Researcher: The target is a transcription regulator AsnC/Lrp ligand binding domain-containing protein from Nitrososphaerota.

Target sequence: MQVAYALLTVEPGHEEETLAELKRIENVKETYRVYGVYDIVVRIEAENHEKLRAIISKIRHIQRIRSTTTLIVWE

Starting nanobody, numbered sequentially along the chain: DVQLVESGGGLVQAGGSLGLSCAASGTSISRGFVGWYRQAPGKQREMVATSLEPHVTDYADSAKGRFTISRDNAKNTVYLQMNSLKPEDTAVYYCNYQLLRPGGLAELYWGQGTQVTVSS

Computed backbone of the complex, before any changes:
């Protein structure tokens, strides 16, 4: 099991629609709206690194996301 | 009531080290994201380090390799170890806590800040 956080910035005014799209992606387990340099944080749990990269790619294709930063959880 | 109290600030010479602490009360920091921000005179507050989990951290480029955020959930305390300090690190340092709300907007809390002054 590989765990990562994706830290996202989103076009202003599109946070809720982006959150809804994120919730539909397989392996996106938790979603949070936050303050600071990022607008949304998601927790991703995937079987392996290859699956994790695929999930990140799906997230990056969401129209209103301006940037994605990925932090891998190391055990 | 949630409170965050920073300590450990002071005057230090360039190249020196300083450790900051942030004691939280009224909440458990294990339930959210913690971080350190700083604000130099005449500048906007900027992120220095954030910790999403004890082993998941993000740093500003200016802090990478020199600063380390950590937390002790049992003591409900957040730390910032600052090494190789430079005069441009002079700022008021603020501790920050975001209590996470699943599917919703976090609750944001700030400390009152601690002054760090780095002399050349």
């Amino acid at each position: 099991m590989q765990v990562a956080y994706a830290l996202l910035t989103v076009e202003p005014g599109h946070e809720e629609e982006t959150l809804a799209e994120l919730k539909r992606i397989e392996n996106v387990k938790e979603t949070y709206r936050v303050y600071g340099v990022y607008d949304i944080v998601v927790r991703i749990e995937a079987e392996n690194h290859e699956k994790l990269r695929a999930i990140i790619s799906k997230i990056r294709h969401i129209q209103r996301i301006r940037s994605t930063t990925t932090l891998i959880v190391w055990e | 009531d949630v409170q965050l109290v920073e300590s450990g600030g002071g005057l230090v010479q360039a190249g020196g080290s300083l450790g900051l602490s942030c004691a939280a009360s009224g909440t458990s920091i294990s339930r959210g994201f913690v971080g350190w921000y700083r604000q130099a005179p005449g500048k906007q507050r900027e992120m220095v380090a954030t910790s999403l989990e004890p082993h998941v951290t993000d740093y500003a480029d200016s802090a990478k390799g020199r600063f380390t955020i950590s937390r002790d959930n049992a003591k409900n305390t957040v730390y910032l170890q600052m090494n190789s300090l430079k005069p441009e690190d002079t700022a008021v340092y603020y501790c920050n806590y975001q209590l996470l709300r699943p599917g919703g907007l976090a609750e944001l809390y700030w400390g009152q800040g601690t002054q760090v002054t780095v002399s050349s």

Modeller: Every structure and binding outcome here is computed, and none of these binders has been made or measured.

Researcher: The first design makes L52G and V56I in the binder's CDR2. Both old residues rest against the target's Tyr5 and Leu71, and Val56 also reaches Val73. How does it fare?

Modeller: It is predicted to bind far worse than the start, with no reliable placement on the target. Glycine removes a hydrophobic side chain and isoleucine enlarges its neighbour, so either could spoil the fit.

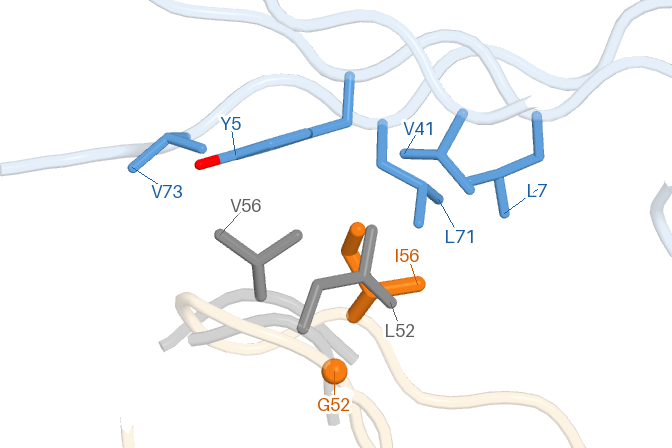
L52G and V56I near the target's Tyr5, Leu71 and Val73, with old side chains gray, new ones orange and target residues blue. Each close-up shows one of several predicted models, with close polar atoms joined by dashes; the discussion ignores those that don't recur across predictions.

Researcher: What about L52Y with L105Y? Leu105, in CDR3, lies against the target's Arg33 and Tyr35.

Modeller: That comes out behind in the prediction. Tyr52 meets the target's Leu7 and Leu71 but leaves Tyr5. Tyr105 hydrogen-bonds to Arg33 but leaves Tyr35. The binder's Pro102, Gly103 and Gly104 also lose their hold on the target's strand from Thr31 to Arg33, suggesting that the added bulk displaces the loop.

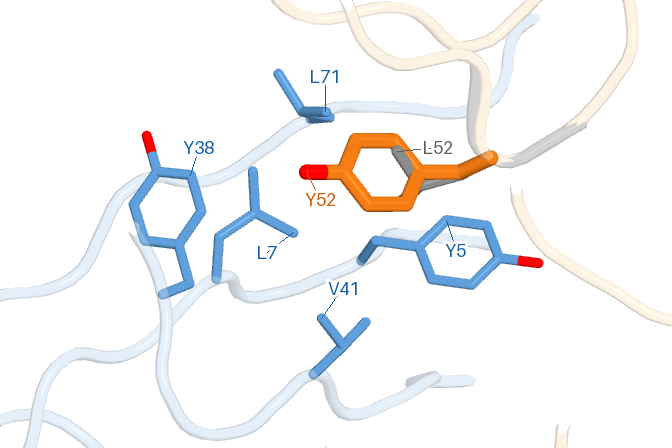
L52Y among the target's Tyr5, Leu7, Tyr38, Val41 and Leu71.

Researcher: Next is L105F with E53V. Glu53, in CDR2, packs against the target's Tyr5, hydrogen-bonds to it and forms a salt bridge with Arg43.

Modeller: This scores far below the incumbent, still the starting design, and its binding position is uncertain. Valine can make neither polar interaction, which is a plausible cause, though Phe105 may contribute.

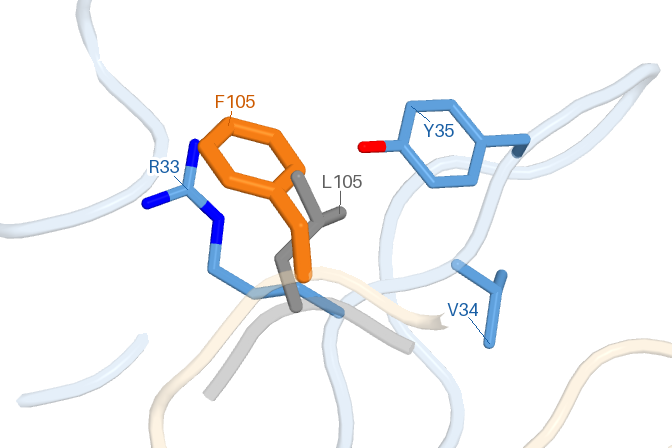
L105F beside the target's Arg33, Val34 and Tyr35.

Researcher: Suppose Leu105 gives way to proline, L105P, together with T57S. Thr57, in CDR2, only grazes the target's Leu71.

Modeller: The pair comes out ahead in the prediction and becomes the incumbent. Ser57 still grazes Leu71, and Pro105 only brushes Arg33 and Tyr35. The binder's Asp58 gains packing on the target's Leu7, while Pro102 loses Tyr32 and Gly104 loses its backbone bond to Arg33. These contacts don't explain the gain, although proline might favorably restrict the loop's shape.

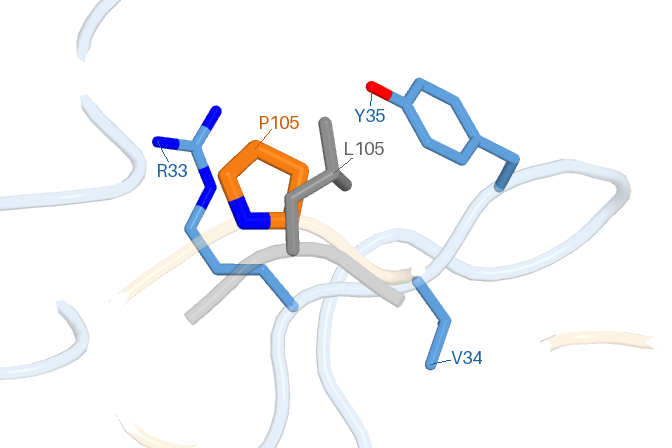
L105P beside the target's Arg33, Val34 and Tyr35.

Researcher: Building on that, what do F33L and A106F do? The binder's Phe33, in CDR1, covers the target's Val34 and Val41. Ala106, in CDR3, makes a backbone hydrogen bond with the target's Arg33.

Modeller: Predicted binding is much worse. Leu33 reaches Val34 but not Val41. Phe106 lies along Arg33, Val34 and Tyr35, but the backbone bond is gone, and the binder's Leu52 comes off Leu71. The new side-chain contacts probably cannot replace the lost backbone pairing and hydrophobic fit.

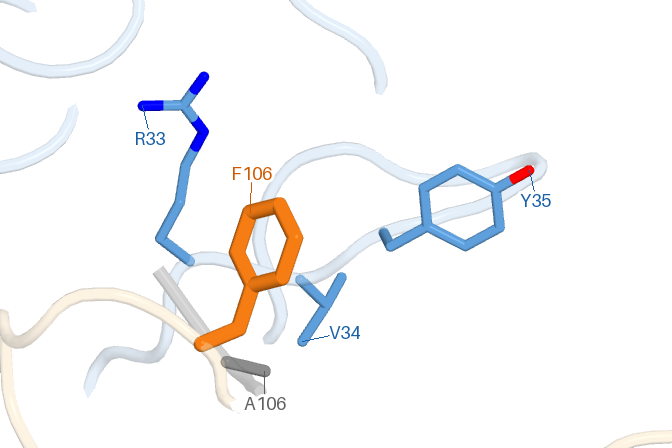
A106F with the target's Arg33, Val34 and Tyr35.

Researcher: Then E53F and L100I. The first replaces the partner of the target's Tyr5 and Arg43, and the second a CDR3 leucine that leans on its Tyr32.

Modeller: The design falls far behind in the prediction, without a trustworthy complex to inspect. Phenylalanine cannot pair with arginine as a carboxylate does, and isoleucine branches closer to the backbone than leucine. Either could matter.

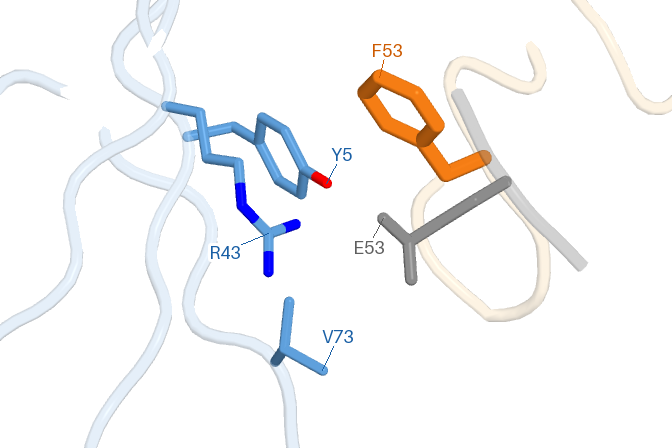
E53F near the target's Tyr5, Arg43 and Val73.

Researcher: And E53F paired with G104Y? Gly104 now makes only slight contact with the target's Arg33.

Modeller: It also scores far below the incumbent. Phe53 packs against Tyr5, but the hydrogen bond and salt bridge are lost, and Tyr104 merely skims Arg33. The binder's Leu52 leaves Tyr5 and Leu71, and Asp58 leaves Leu7. CDR3 picks up contacts with Tyr32 and Tyr35, apparently too little to offset the loosened CDR2.

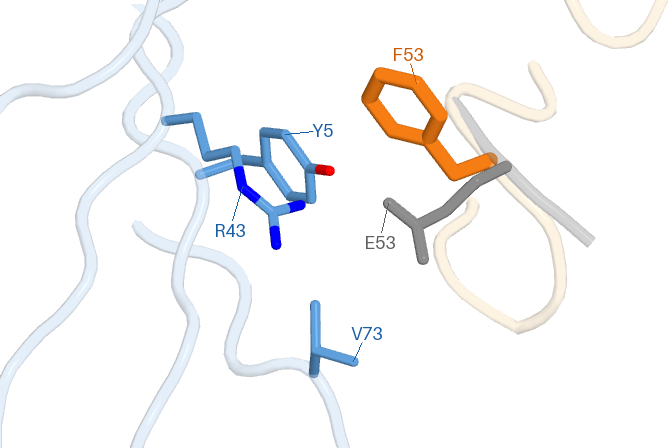
E53F shown with the target's Tyr5, Arg43 and Val73.

Researcher: How about H55Y and D58M, both in CDR2? His55 has no lasting contact with the target. Asp58 sits against its Leu7 and Tyr38 and hydrogen-bonds to the tyrosine.

Modeller: This one is predicted to bind worse. Tyr55 finds no steady partner either. Met58 keeps the packing on Tyr38 but gives up the hydrogen bond and Leu7, and the binder's Leu52 slips off Leu71. A long, flexible side chain may fit poorly at 58.

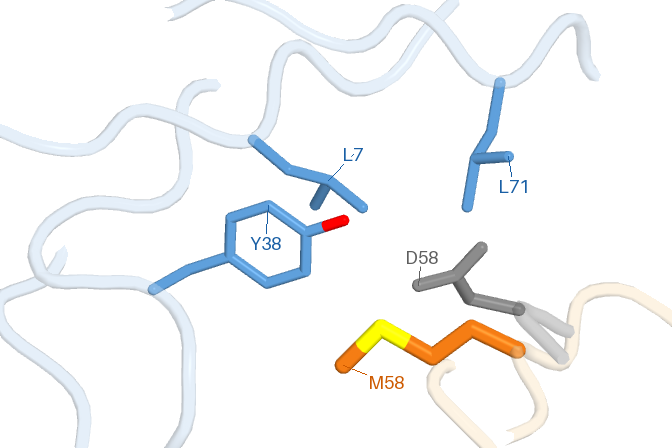
D58M near the target's Leu7, Tyr38 and Leu71.

Researcher: Now G104Y comes with V56F, replacing the valine that sits on the target's Tyr5, Leu71 and Val73.

Modeller: The prediction puts it far behind, and the binder shifts on the target. Phe56 contacts Leu7, Tyr38 and Leu71, while Tyr104 again hardly meets Arg33. Some packing appears elsewhere, but the binder's Leu52 and Glu53 both lose Tyr5. The ring may be too large for the valine's place, though the tyrosine's share is unresolved.

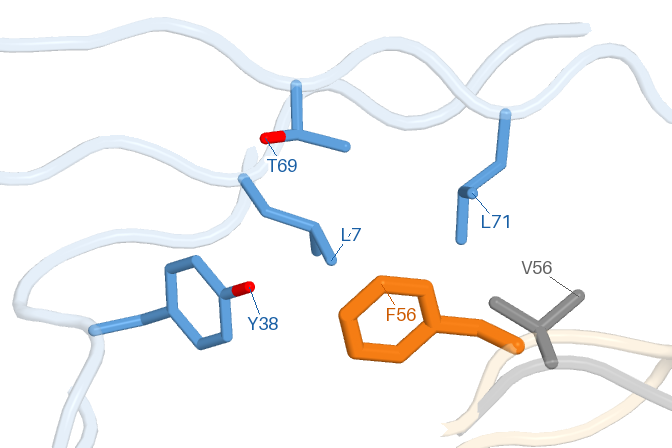
V56F with the target's Leu7, Tyr38, Thr69 and Leu71, the old binder overlaid on the new pose.

Researcher: In CDR3, what happens with Q98W and L100M? Gln98 lies against the target's Tyr35 and hydrogen-bonds to its backbone, and Leu100 rests on Tyr32.

Modeller: It scores far below the incumbent, and no dependable binding arrangement emerges. Tryptophan replaces a slender amide with a bulky ring, which could break that hydrogen bond, while methionine may support Tyr32 less well.

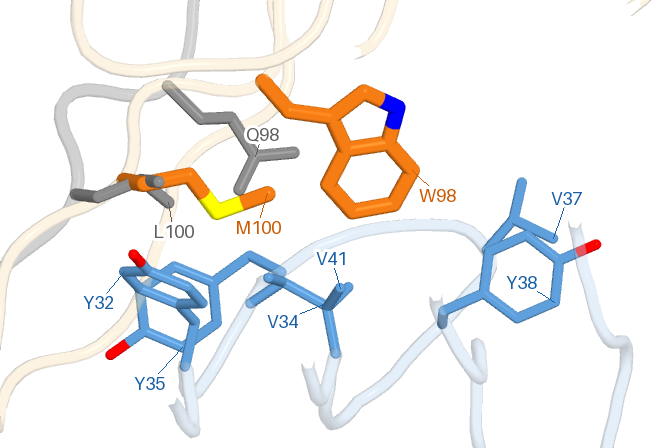
Q98W and L100M by the target's Tyr32, Val34, Tyr35 and Val37.

Researcher: Take E53N with H55L. Glu53 has its bonds to the target's Tyr5 and Arg43, while His55 is essentially free.

Modeller: The result is behind in the prediction. Asn53 keeps a hydrogen bond to Tyr5 but loses the packing and the salt bridge. Leu55 touches the target's Glu75 and Asp58 gains Leu71, which the binder's Leu52 loses. Every replacement of Glu53 has accompanied a decline, suggesting that its length and charge both count.

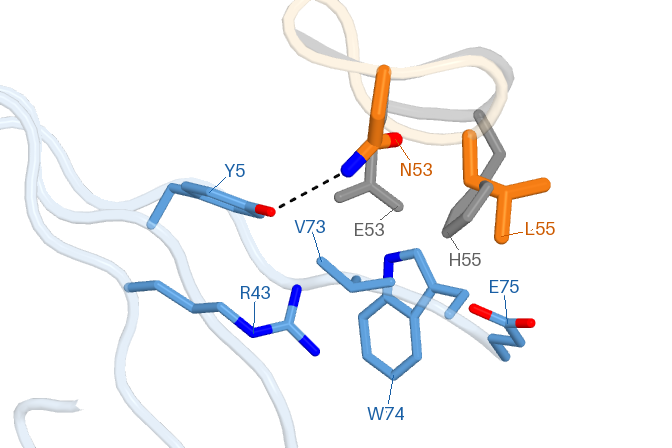
E53N and H55L near the target's Tyr5, Arg43, Val73 and Glu75.

Researcher: What of D58V and L108V? Asp58 contacts the target's Leu7 and Tyr38, and Leu108, in CDR3, rests on its Tyr35.

Modeller: This design is predicted to bind better, so both mutations join the incumbent. Val58 packs against Leu7 and Tyr38 without the hydrogen bond, and Val108 keeps Tyr35. A compact nonpolar group may suit that hydrophobic spot better than a charge, and unlike methionine it retains Leu7. Still, the credit cannot be split between the two valines.

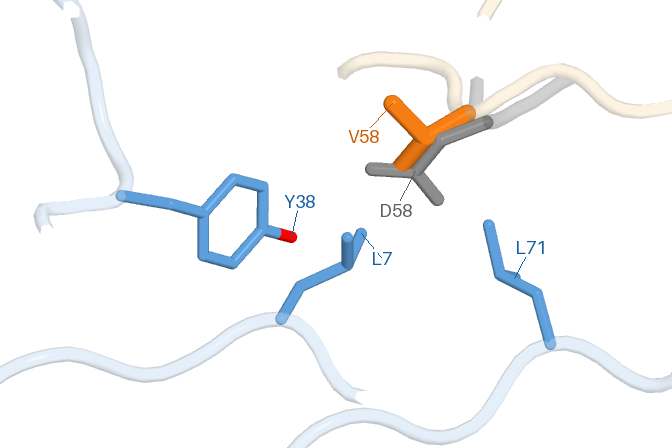
D58V with the target's Leu7, Tyr38 and Leu71.

Researcher: From there, consider H55G and G103R. His55 now brushes the target's Glu75, and Gly103, in CDR3, lightly touches its Lys23 and Thr31.

Modeller: The pair scores above the incumbent and takes its place. Neither new residue holds a steady contact with the target, so the interface offers no clear explanation. Glycine might ease the CDR2 turn, but that is conjecture.

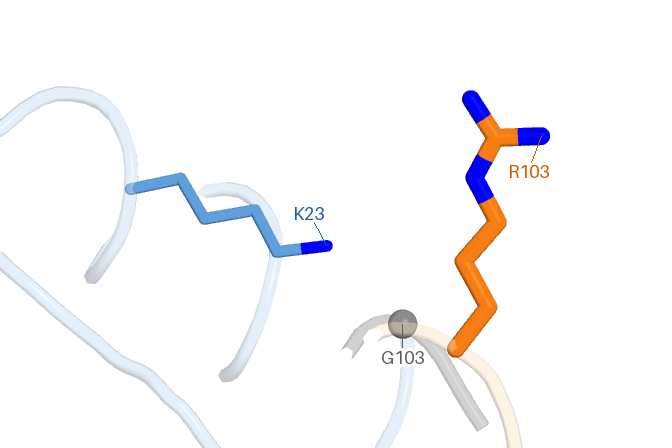
G103R and the target's Lys23.

Researcher: How do S57H and L100F compare? Ser57 is at the fringe of the target's Leu71, and Leu100 is against Tyr32.

Modeller: They come out far behind in the prediction. His57 still only grazes Leu71 and Phe100 still meets Tyr32, but the binder's Leu52 loses Leu71. Larger side chains may unsettle the fit, though the contacts say little about so large a drop.

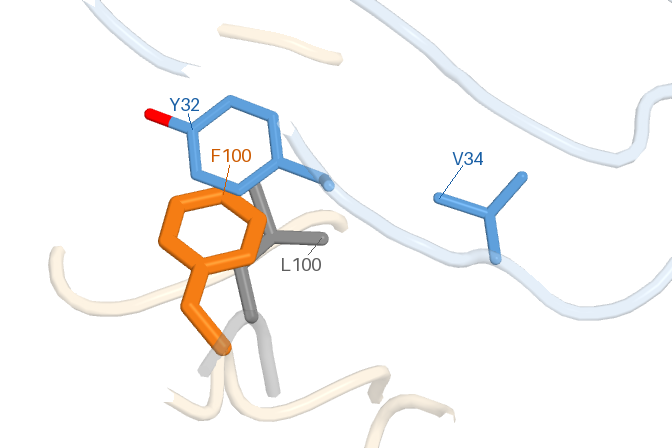
L100F beside the target's Tyr32 and Val34.

Researcher: And S57G with L100I, at those same positions by Leu71 and Tyr32?

Modeller: Again, predicted binding is far worse. Gly57 remains marginal and Ile100 keeps Tyr32, which the binder's Phe33 now touches too. However, Leu52 and Val56 both lose Leu71. Glycine may loosen CDR2, or leucine's shape may matter at 100, where isoleucine, methionine and phenylalanine have all appeared in poorer designs.

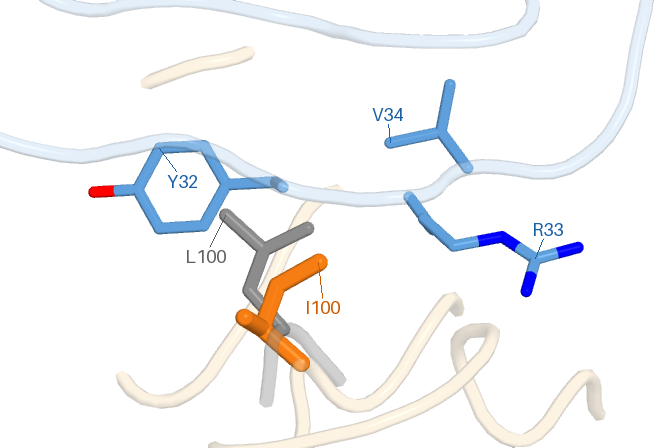
L100I beside the target's Tyr32, Arg33 and Val34.

Researcher: What about F33M and L52A? The binder's Phe33 covers the target's Val34 and Val41, and Leu52 spans Tyr5 and Leu71.

Modeller: That scores far below the incumbent. Met33 retains both valines, while Ala52 touches Tyr5 but not Leu71, which the binder's Val58 picks up. Alanine probably leaves the space underfilled, and methionine may be a poor substitute for a rigid ring.

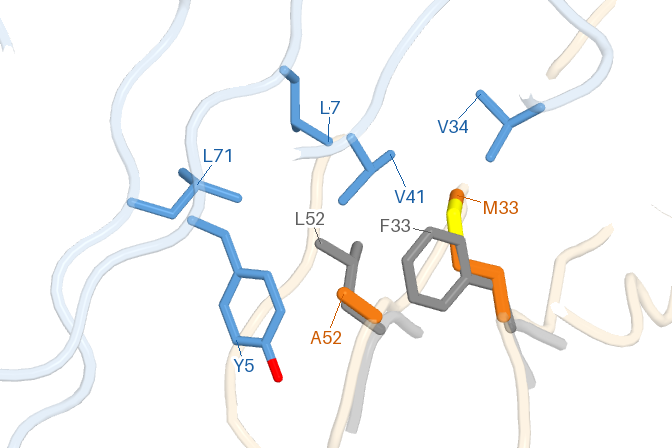
F33M and L52A among the target's Tyr5, Val34, Val41 and Leu71.

Researcher: Which design is best overall?

Modeller: The one carrying H55G, T57S, D58V, G103R, L105P and L108V. It is predicted to bind far better than the start, with a confidently modelled interface.

Its sequence: DVQLVESGGGLVQAGGSLGLSCAASGTSISRGFVGWYRQAPGKQREMVATSLEPGVSVYADSAKGRFTISRDNAKNTVYLQMNSLKPEDTAVYYCNYQLLRPRGPAEVYWGQGTQVTVSS

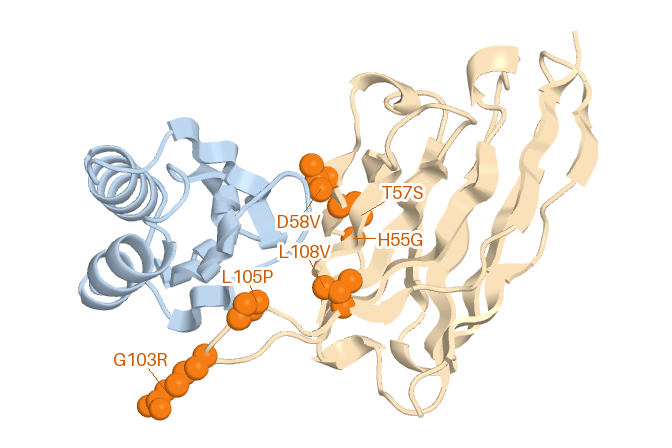
The final complex, with the target pale blue, the binder pale orange and side chains that differ from the start as orange spheres.

Researcher: So what does this target want from a binder?

Modeller: The predictions favor closely fitted hydrophobic side chains on its strands. The binder's Leu52 and Val56 cover the target's Tyr5 and Leu71, a compact Val58 meets Leu7 and Tyr38, and the aromatic Phe33 covers Val34 and Val41. Beside them, a long acidic residue, Glu53, bonds to Tyr5 and Arg43.

In CDR3, they favor leucine at 100 against the target's Tyr32, a small Ala106 pairing with the backbone of Arg33, and Gln98 bonding to the backbone of Tyr35. That tyrosine is also met by the binder's Val108 and its framework Tyr37 and Trp110, while framework Met47 rests on the target's Val37.

Positions 55, 103 and 105 seem to need little direct contact. The predictions argue against removing the charge at 53, shrinking or enlarging Leu52, replacing Phe33 or Leu100, and putting bulky rings at 56, 98 or 104 to 106. Since the mutations came in pairs, each single-position preference remains an inference.